Q: What chemical problem does this site pose?

A: The target, a PAS fold-3 domain-containing protein from Tribonema minus, offers a largely nonpolar surface of strands and helices, bordered by arginines. A binder must cover the greasy parts while satisfying nearby charges and exposed backbone groups. All structures and effects on binding here are computational judgments of a modelled interface, not measurements.

Q: The target sequence is MAWDADRVALAVDESGIGCWVWCTKSGEIAWNSHMYTLFDKEPSSGPISYEADFATRLHPDDFARISRLVEASVSCGTRFNACYRVLHRDGSAISIMACGGESVEGSMVGTCVDVTKLLTTKLHESGVASSEHPLLRQ

The starting three-helix minibinder, our first baseline, is MSDPERERARMARIVRGVSPESIRRFKRLHRELEEIYREGGGKDPALLQLILAVRDSIEIMEAAARL

Predicted complex (target, then binder):
Amino acid sequence: MAWDADRVALAVDESGIGCWVWCTKSGEIAWNSHMYTLFDKEPSSGPISYEADFATRLHPDDFARISRLVEASVSCGTRFNACYRVLHRDGSAISIMACGGESVEGSMVGTCVDVTKLLTTKLHESGVASSEHPLLRQ
Amino acid sequence: MSDPERERARMARIVRGVSPESIRRFKRLHRELEEIYREGGGKDPALLQLILAVRDSIEIMEAAARL
Repeated sequence: MAWDADRVALAVDESGIGCWVWCTKSGEIAWNSHMYTLFDKEPSSGPISYEADFATRLHPDDFARISRLVEASVSCGTRFNACYRVLHRDGSAISIMACGGESVEGSMVGTCVDVTKLLTTKLHESGVASSEHPLLRQ
Repeated sequence: MSDPERERARMARIVRGVSPESIRRFKRLHRELEEIYREGGGKDPALLQLILAVRDSIEIMEAAARL
């Protein structure tokens, strides 16, 4: 049993931080809800794939650099600390700060946050103060 | 400089202007995770790595705040 998942998940979720676990031997990946949002993946769309859900969504200008940093972390046990851009289906990109490392048991564990939310006080959405929608979309 | 040092410098420049509120929030999360870890016997390797990831985030943000 890796952690008290309910308590840890609550603390991380309330912070607005993406949390991920990657077993590099099996290829299995686990994401919290914020990670799905950051990487623009539907939670019900099946298992998470490093290639399909992470690597292909990296901005092309970041791909080689980030691939090299990931490889170093997996091969040498170095910590993974990087910023990179993730492409969303609507053509926009967001900037991510990711930090993590390998446990002694070989799983990579870490965080992701939207960089723009670090520079403002708006990491959580306003309460119910805004349910307005744009009425006109031409 | 090494790839990790170069990337950390890039990260600090990218998050220059980080709000003090963001740093305080990450420090609160760090304390909460440490408490859960201690209460669980201080043996959970995955939780330890999450704690270290949050610590790294704080260090990068504090470095950026000094720029």

What do Ala46Met and Val54Lys do in binder helix 3?

A: Computed binding goes down sharply. Ala46 rests on target Trp3, whereas methionine reaches toward Val104, Met108 and Val109. Lys54, like the valine, only grazes target Thr111, but brings a charge near nonpolar Ile17. Either edit could be responsible.

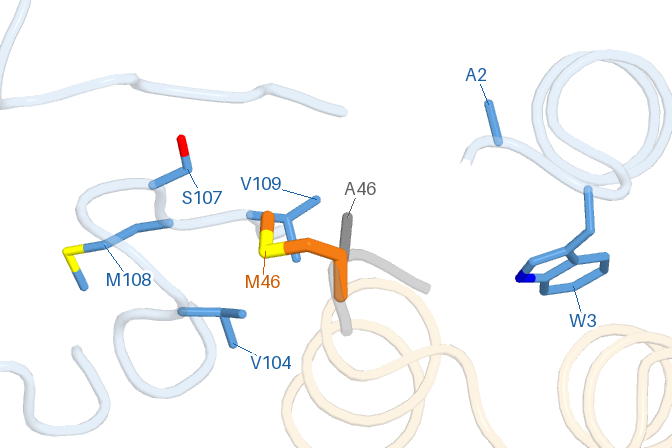
Ala46Met near target Trp3, Val104 and Met108, with the old side chain gray, the new one orange and target residues blue. Here and below, any dashes link polar atoms that lie close in one sampled model; a bond that most other predictions lack is treated as absent in the text.

Q: And Leu52Arg with Met61Phe, in the same helix?

A: The variant comes out behind in the prediction. Position 52 skims target Arg79 before and after, now with a like charge. Phe61 keeps target Leu118 and adds Met97, but binder Val18 loses Leu118, so the ring may crowd that patch.

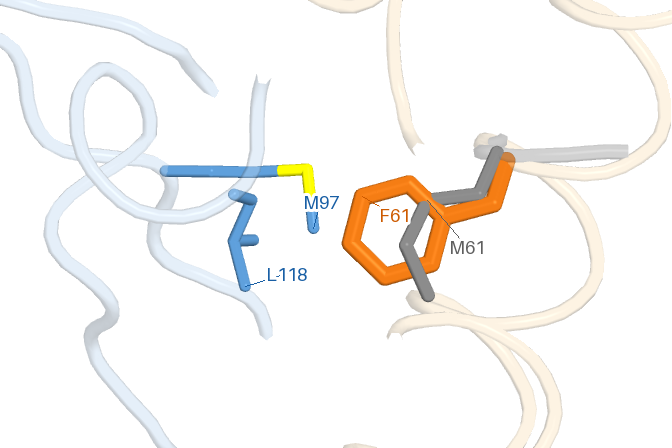
Met61Phe beside target Met97 and Leu118.

Q: What about Glu21Arg and Ile36Tyr in helix 2?

A: Together they are computed to be strongly unfavorable. Neither residue at 21 holds a target contact. Ile36 lies against target Arg7 and Val8, while tyrosine keeps only Arg7. A compact aliphatic group may fit better, though the charge reversal could also matter.

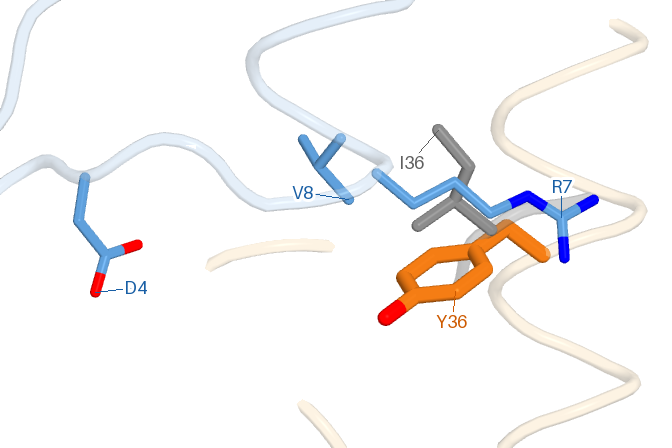
Ile36Tyr with target Asp4, Arg7 and Val8.

Q: How does Arg16Lys fare, in the loop after helix 1?

A: Computed binding goes up, and Lys16 joins the baseline. Arginine has no steady contact, and lysine just brushes target Leu119. Binder Ser19 gains a hydrogen bond to the backbone of target Thr120, so the benefit may come from how the loop settles.

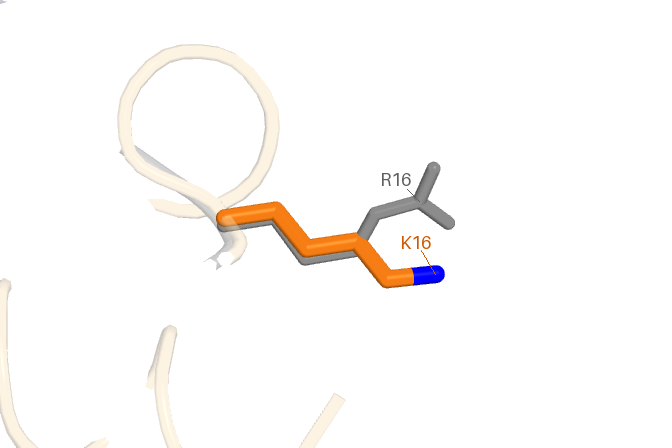
Arg16Lys, with no target residue close enough to draw.

Q: What follows from Asp44Phe, just before helix 3, and Ala53Leu within it?

A: The variant comes out far behind in the prediction, with no reliable binding arrangement. In the baseline, Asp44 hydrogen-bonds to target Trp3 and Ala53 sits against Cys99. Leucine may be too large there, but that is inference, and the phenylalanine could also be at fault.

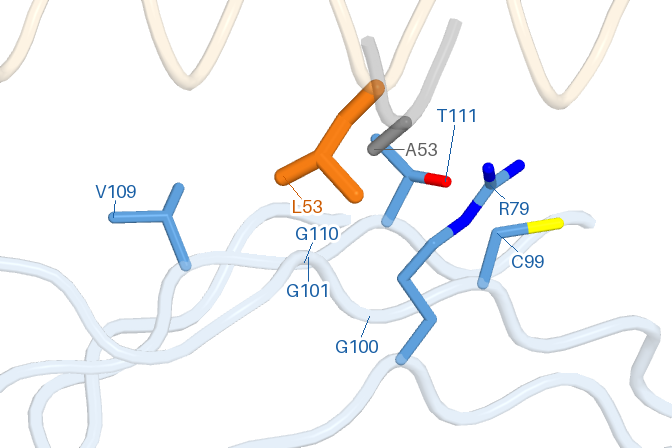
Ala53Leu with target Cys99, Gly100, Gly101 and Thr111.

Q: And Gln49Met alone, in helix 3?

A: It is computed to be very unfavorable. Gln49 hydrogen-bonds to target Arg79 and the backbone of Gly101 and Glu102. Methionine packs along the same strand but makes none of those bonds, suggesting that this spot needs a polar tip.

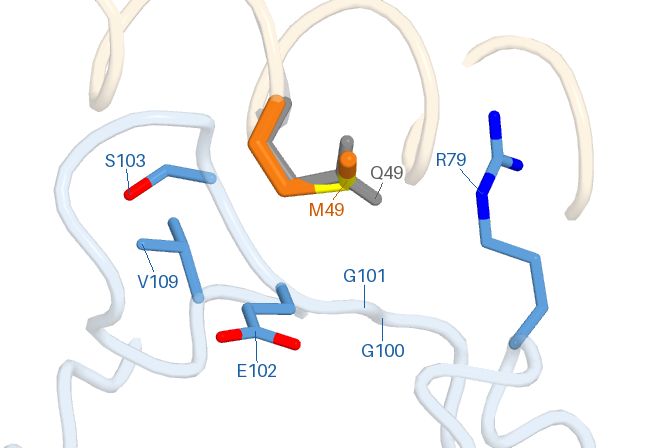
Gln49Met with target Arg79, Gly101, Glu102 and Ser103.

Q: What does Ser57Thr do, further along that helix?

A: Computed binding goes down steeply. Serine lightly touches target Met97, Cys99 and Thr111. Threonine packs against Met97 and hydrogen-bonds to Thr111, but binder Ser19 loses its bonds to target Leu118 and Thr120. The added methyl may disturb the wider fit.

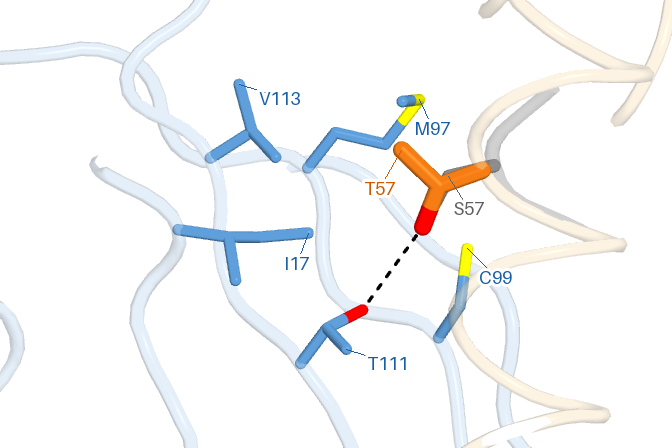
Ser57Thr among target Met97, Cys99 and Thr111.

Q: How about Gly17Ile in the first loop, with Pro45Thr starting helix 3?

A: The pair is computed to be highly unfavorable, and the binder's placement becomes uncertain. In the baseline, Gly17 grazes target Leu119 and Pro45 rests on Ser103 and Val104. Both have unusual backbone preferences that their replacements may not reproduce.

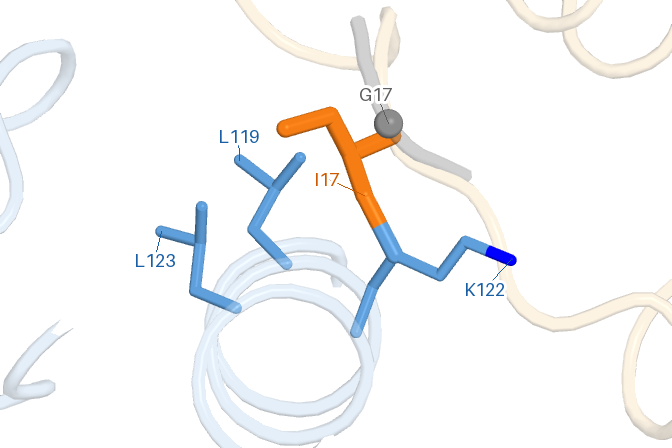
Gly17Ile near target Leu119, Lys122 and Leu123.

Q: What happens with Glu7Gly in helix 1 and Arg55Glu in helix 3?

A: This variant lands far behind in the prediction. Glycine gives up Glu7's salt bridge to target Arg65 and its packing on Leu69 and Ala82. Position 55 has no steady contact either way, making Glu7 the likelier cause.

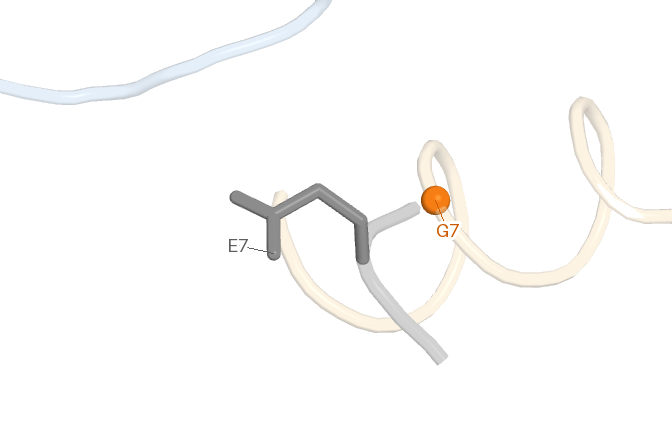
Glu7Gly, with the old binder laid onto the new pose and no target residue close enough to draw.

Q: And Ser22Thr, early in helix 2?

A: Computed binding is about unchanged, so serine stays. Ser22 hydrogen-bonds to the backbone of target Leu118 and Thr120, while threonine merely brushes Val113. New bonds from binder Arg13 to target Lys117 and binder Ser57 to target Thr111 may compensate.

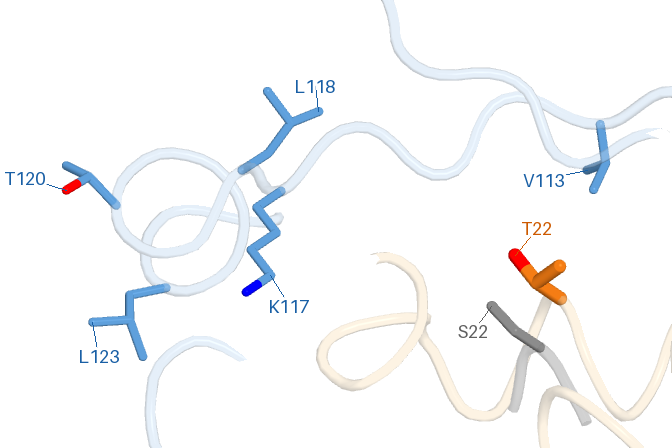
Ser22Thr with target Val113, Leu118 and Thr120.

Q: What of Phe26His in helix 2 with Leu50Ile in helix 3?

A: Computed binding goes down a long way, and the binder shifts. Phe26 nestles among target Ile17, Val113, Leu118 and Leu123, and Leu50 covers Cys19. Neither replacement keeps a steady contact. Histidine's polarity and isoleucine's different branching are both plausible causes.

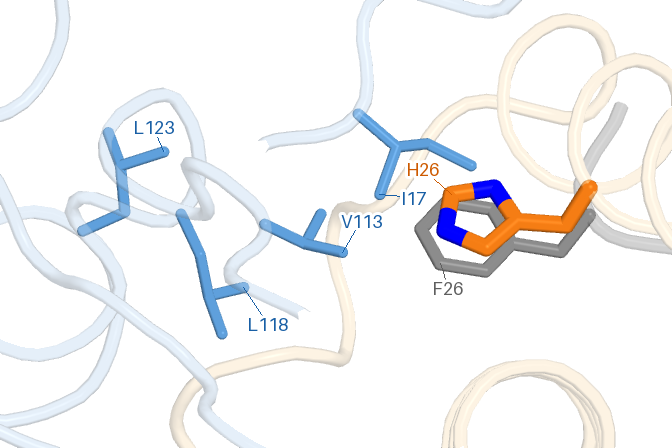
Phe26His with target Ile17, Val113, Leu118 and Leu123.

Q: Back in helix 2, what does Ser22Tyr do?

A: It is computed to be strongly unfavorable. Tyrosine trades serine's bonds to target Leu118 and Thr120 for one to the backbone of Asp114. Threonine also loses the original bonds and is tolerated, so bulk is the likelier problem.

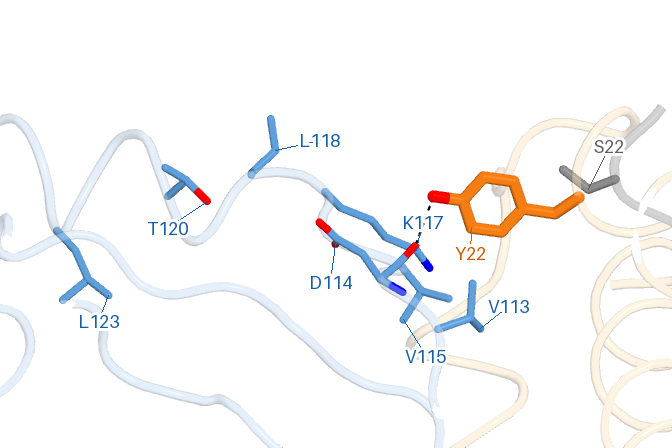
Ser22Tyr with target Asp114, Leu118 and Thr120.

Q: And Pro4Glu in helix 1 with Ala64Gly in helix 3?

A: The variant comes out ahead in the prediction, and both edits enter the baseline. Pro4 has no steady contact, while glutamate skims target Leu69, Ala72, Thr78 and Arg79. Position 64 stays unengaged. Binder Glu7 gains packing on target Arg65, and binder Glu32 on Ala11, but neither edit can be credited separately.

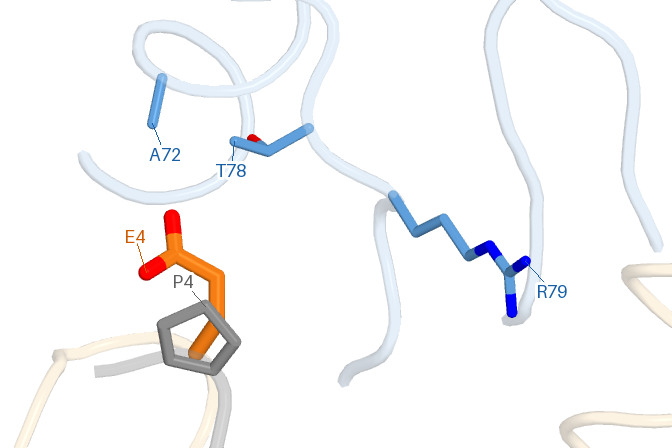
Pro4Glu near target Ala72, Thr78 and Arg79.

Q: How do Glu7Thr in helix 1 and Asp44Glu in the second loop compare?

A: Computed binding goes down heavily. Thr7 only grazes target Asn81 and Gln138, losing the Arg65 salt bridge and a hydrogen bond to the Cys83 backbone. Glu44 packs on target Met1 and Trp3, where aspartate now only brushes Met1. The losses point toward position 7.

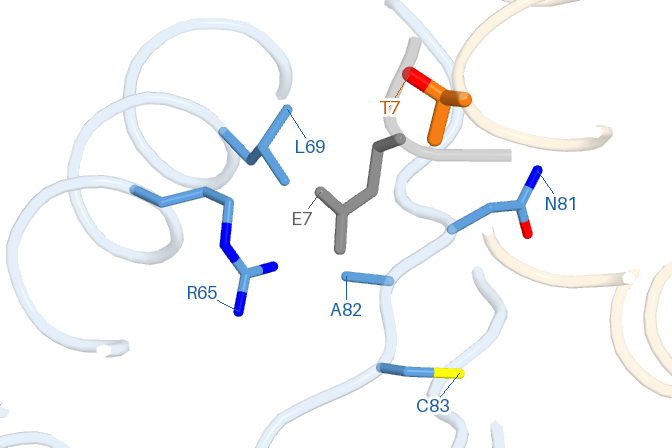
Glu7Thr with target Arg65, Asn81 and Cys83.

Q: What about Ala9Glu in helix 1?

A: It comes out about level in the prediction and is not kept. Neither side chain holds a target contact, so the new charge probably faces solvent.

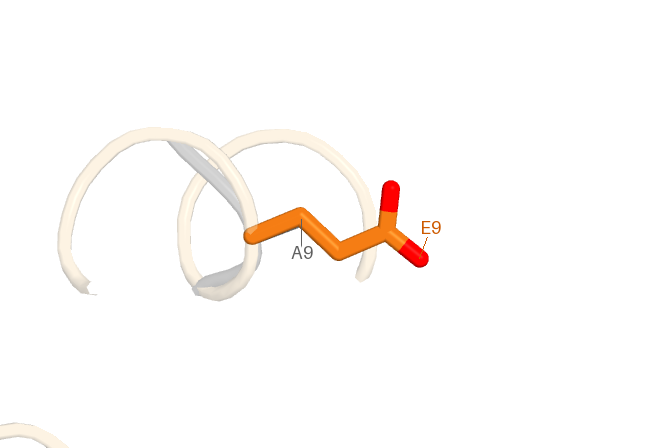
Ala9Glu, with no target residue near enough to draw.

Q: And its neighbor, Arg8His?

A: The edit is computed to be roughly neutral, and the baseline stands. Arginine only skims target Asn81 and histidine has no steady partner, so little seems to be at stake.

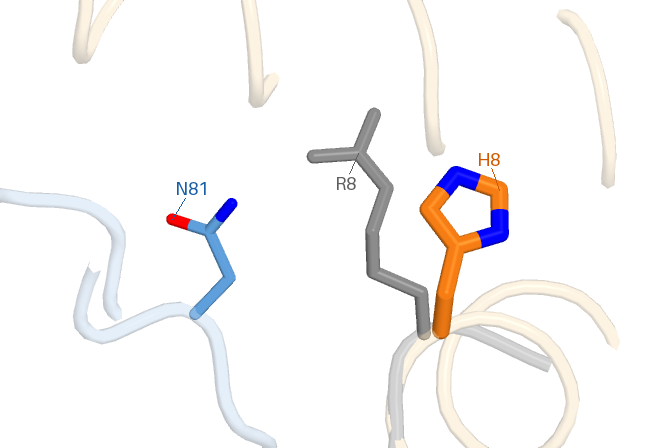
Arg8His near target Asn81.

Q: What comes of Glu7Val with Asp44Gln?

A: The pair falls far behind in the prediction. Val7 packs on target Asn81 but cannot pair with Arg65. Position 44 swaps a light touch on target Met1 for one on Asp4. Every variant replacing Glu7 fares badly, which implicates it, although each carries a second edit.

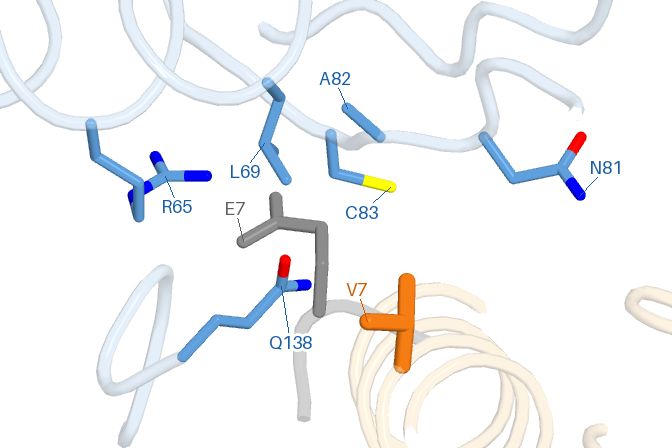
Glu7Val with target Arg65, Asn81 and Cys83.

Q: And Ser19Asp in the first loop?

A: Computed binding holds about steady, and serine remains. Aspartate loses the side-chain hydrogen bond to target Leu118 but keeps the backbone-to-backbone one, suggesting that the hydroxyl is dispensable.

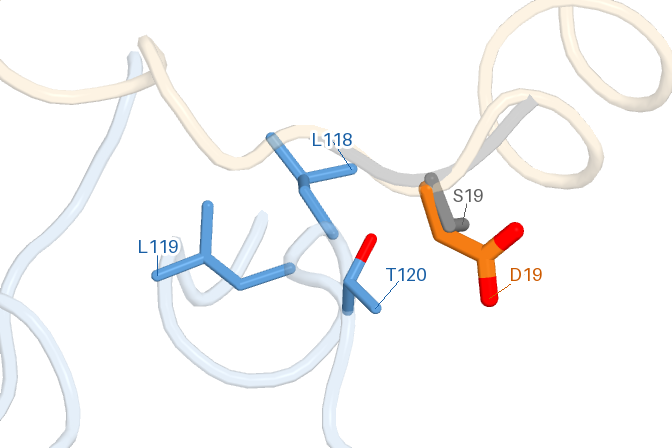
Ser19Asp beside target Leu118, Leu119 and Thr120.

Q: What does Glu4Gln do in helix 1?

A: It is about even in the prediction, so Glu4 stays. Where glutamate only grazes the surface, glutamine packs on target Leu69 and hydrogen-bonds to the Asn81 backbone. A negative charge therefore seems unnecessary here.

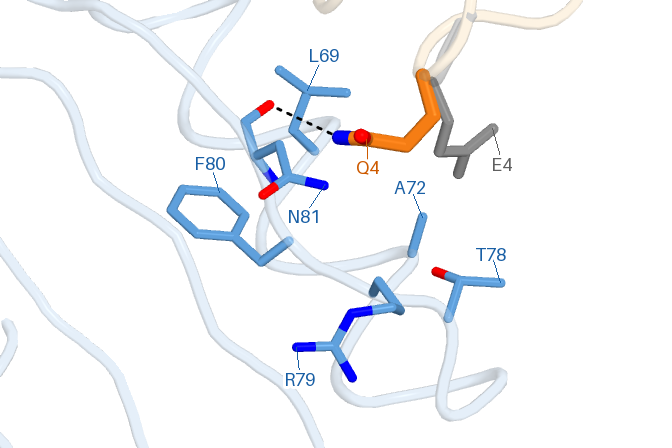
Glu4Gln with target Leu69, Arg79 and Asn81.

Q: Which design is best overall?

A: The one carrying Pro4Glu, Arg16Lys and Ala64Gly, which comes out far ahead of the start in the prediction, with a confidently modelled interface.

Its sequence is MSDEERERARMARIVKGVSPESIRRFKRLHRELEEIYREGGGKDPALLQLILAVRDSIEIMEAGARL

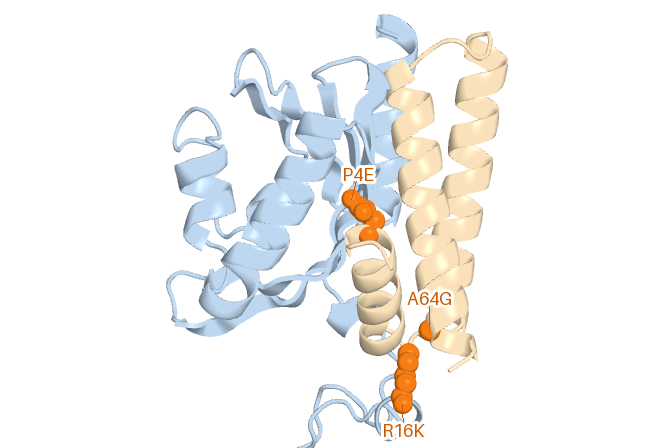
The final complex, with the target pale blue, the binder pale orange and side chains that differ from the start as orange spheres.

Q: What does this target want from a binder?

A: The predictions favor a nonpolar core with well-placed polar partners. Binder Phe26 covers target Ile17, Val113 and Leu118, binder Leu50 covers Cys19, and binder Ile36 lies on Val8. Binder Met11, Ile14, Leu29 and Leu33 extend that packing, though they are untested.

Around this core, the predictions favor glutamate at binder position 7, facing target Arg65, and glutamine at 49, bonding to the strand backbone. Binder Glu39 and Asp56, also untested, pair with target Arg7 and Arg79. Small residues are favored at binder positions 22 and 57, and probably 46 and 53, while the first loop follows the backbone of target Leu118 and Thr120. Peripheral positions 4, 8 and 9 tolerate the polar swaps tried.

The predictions argue against adding bulk at close-fitting positions, replacing Gln49's amide with a nonpolar group, and giving up Glu7. A new local contact is no guarantee of better computed binding when the rest of the interface shifts.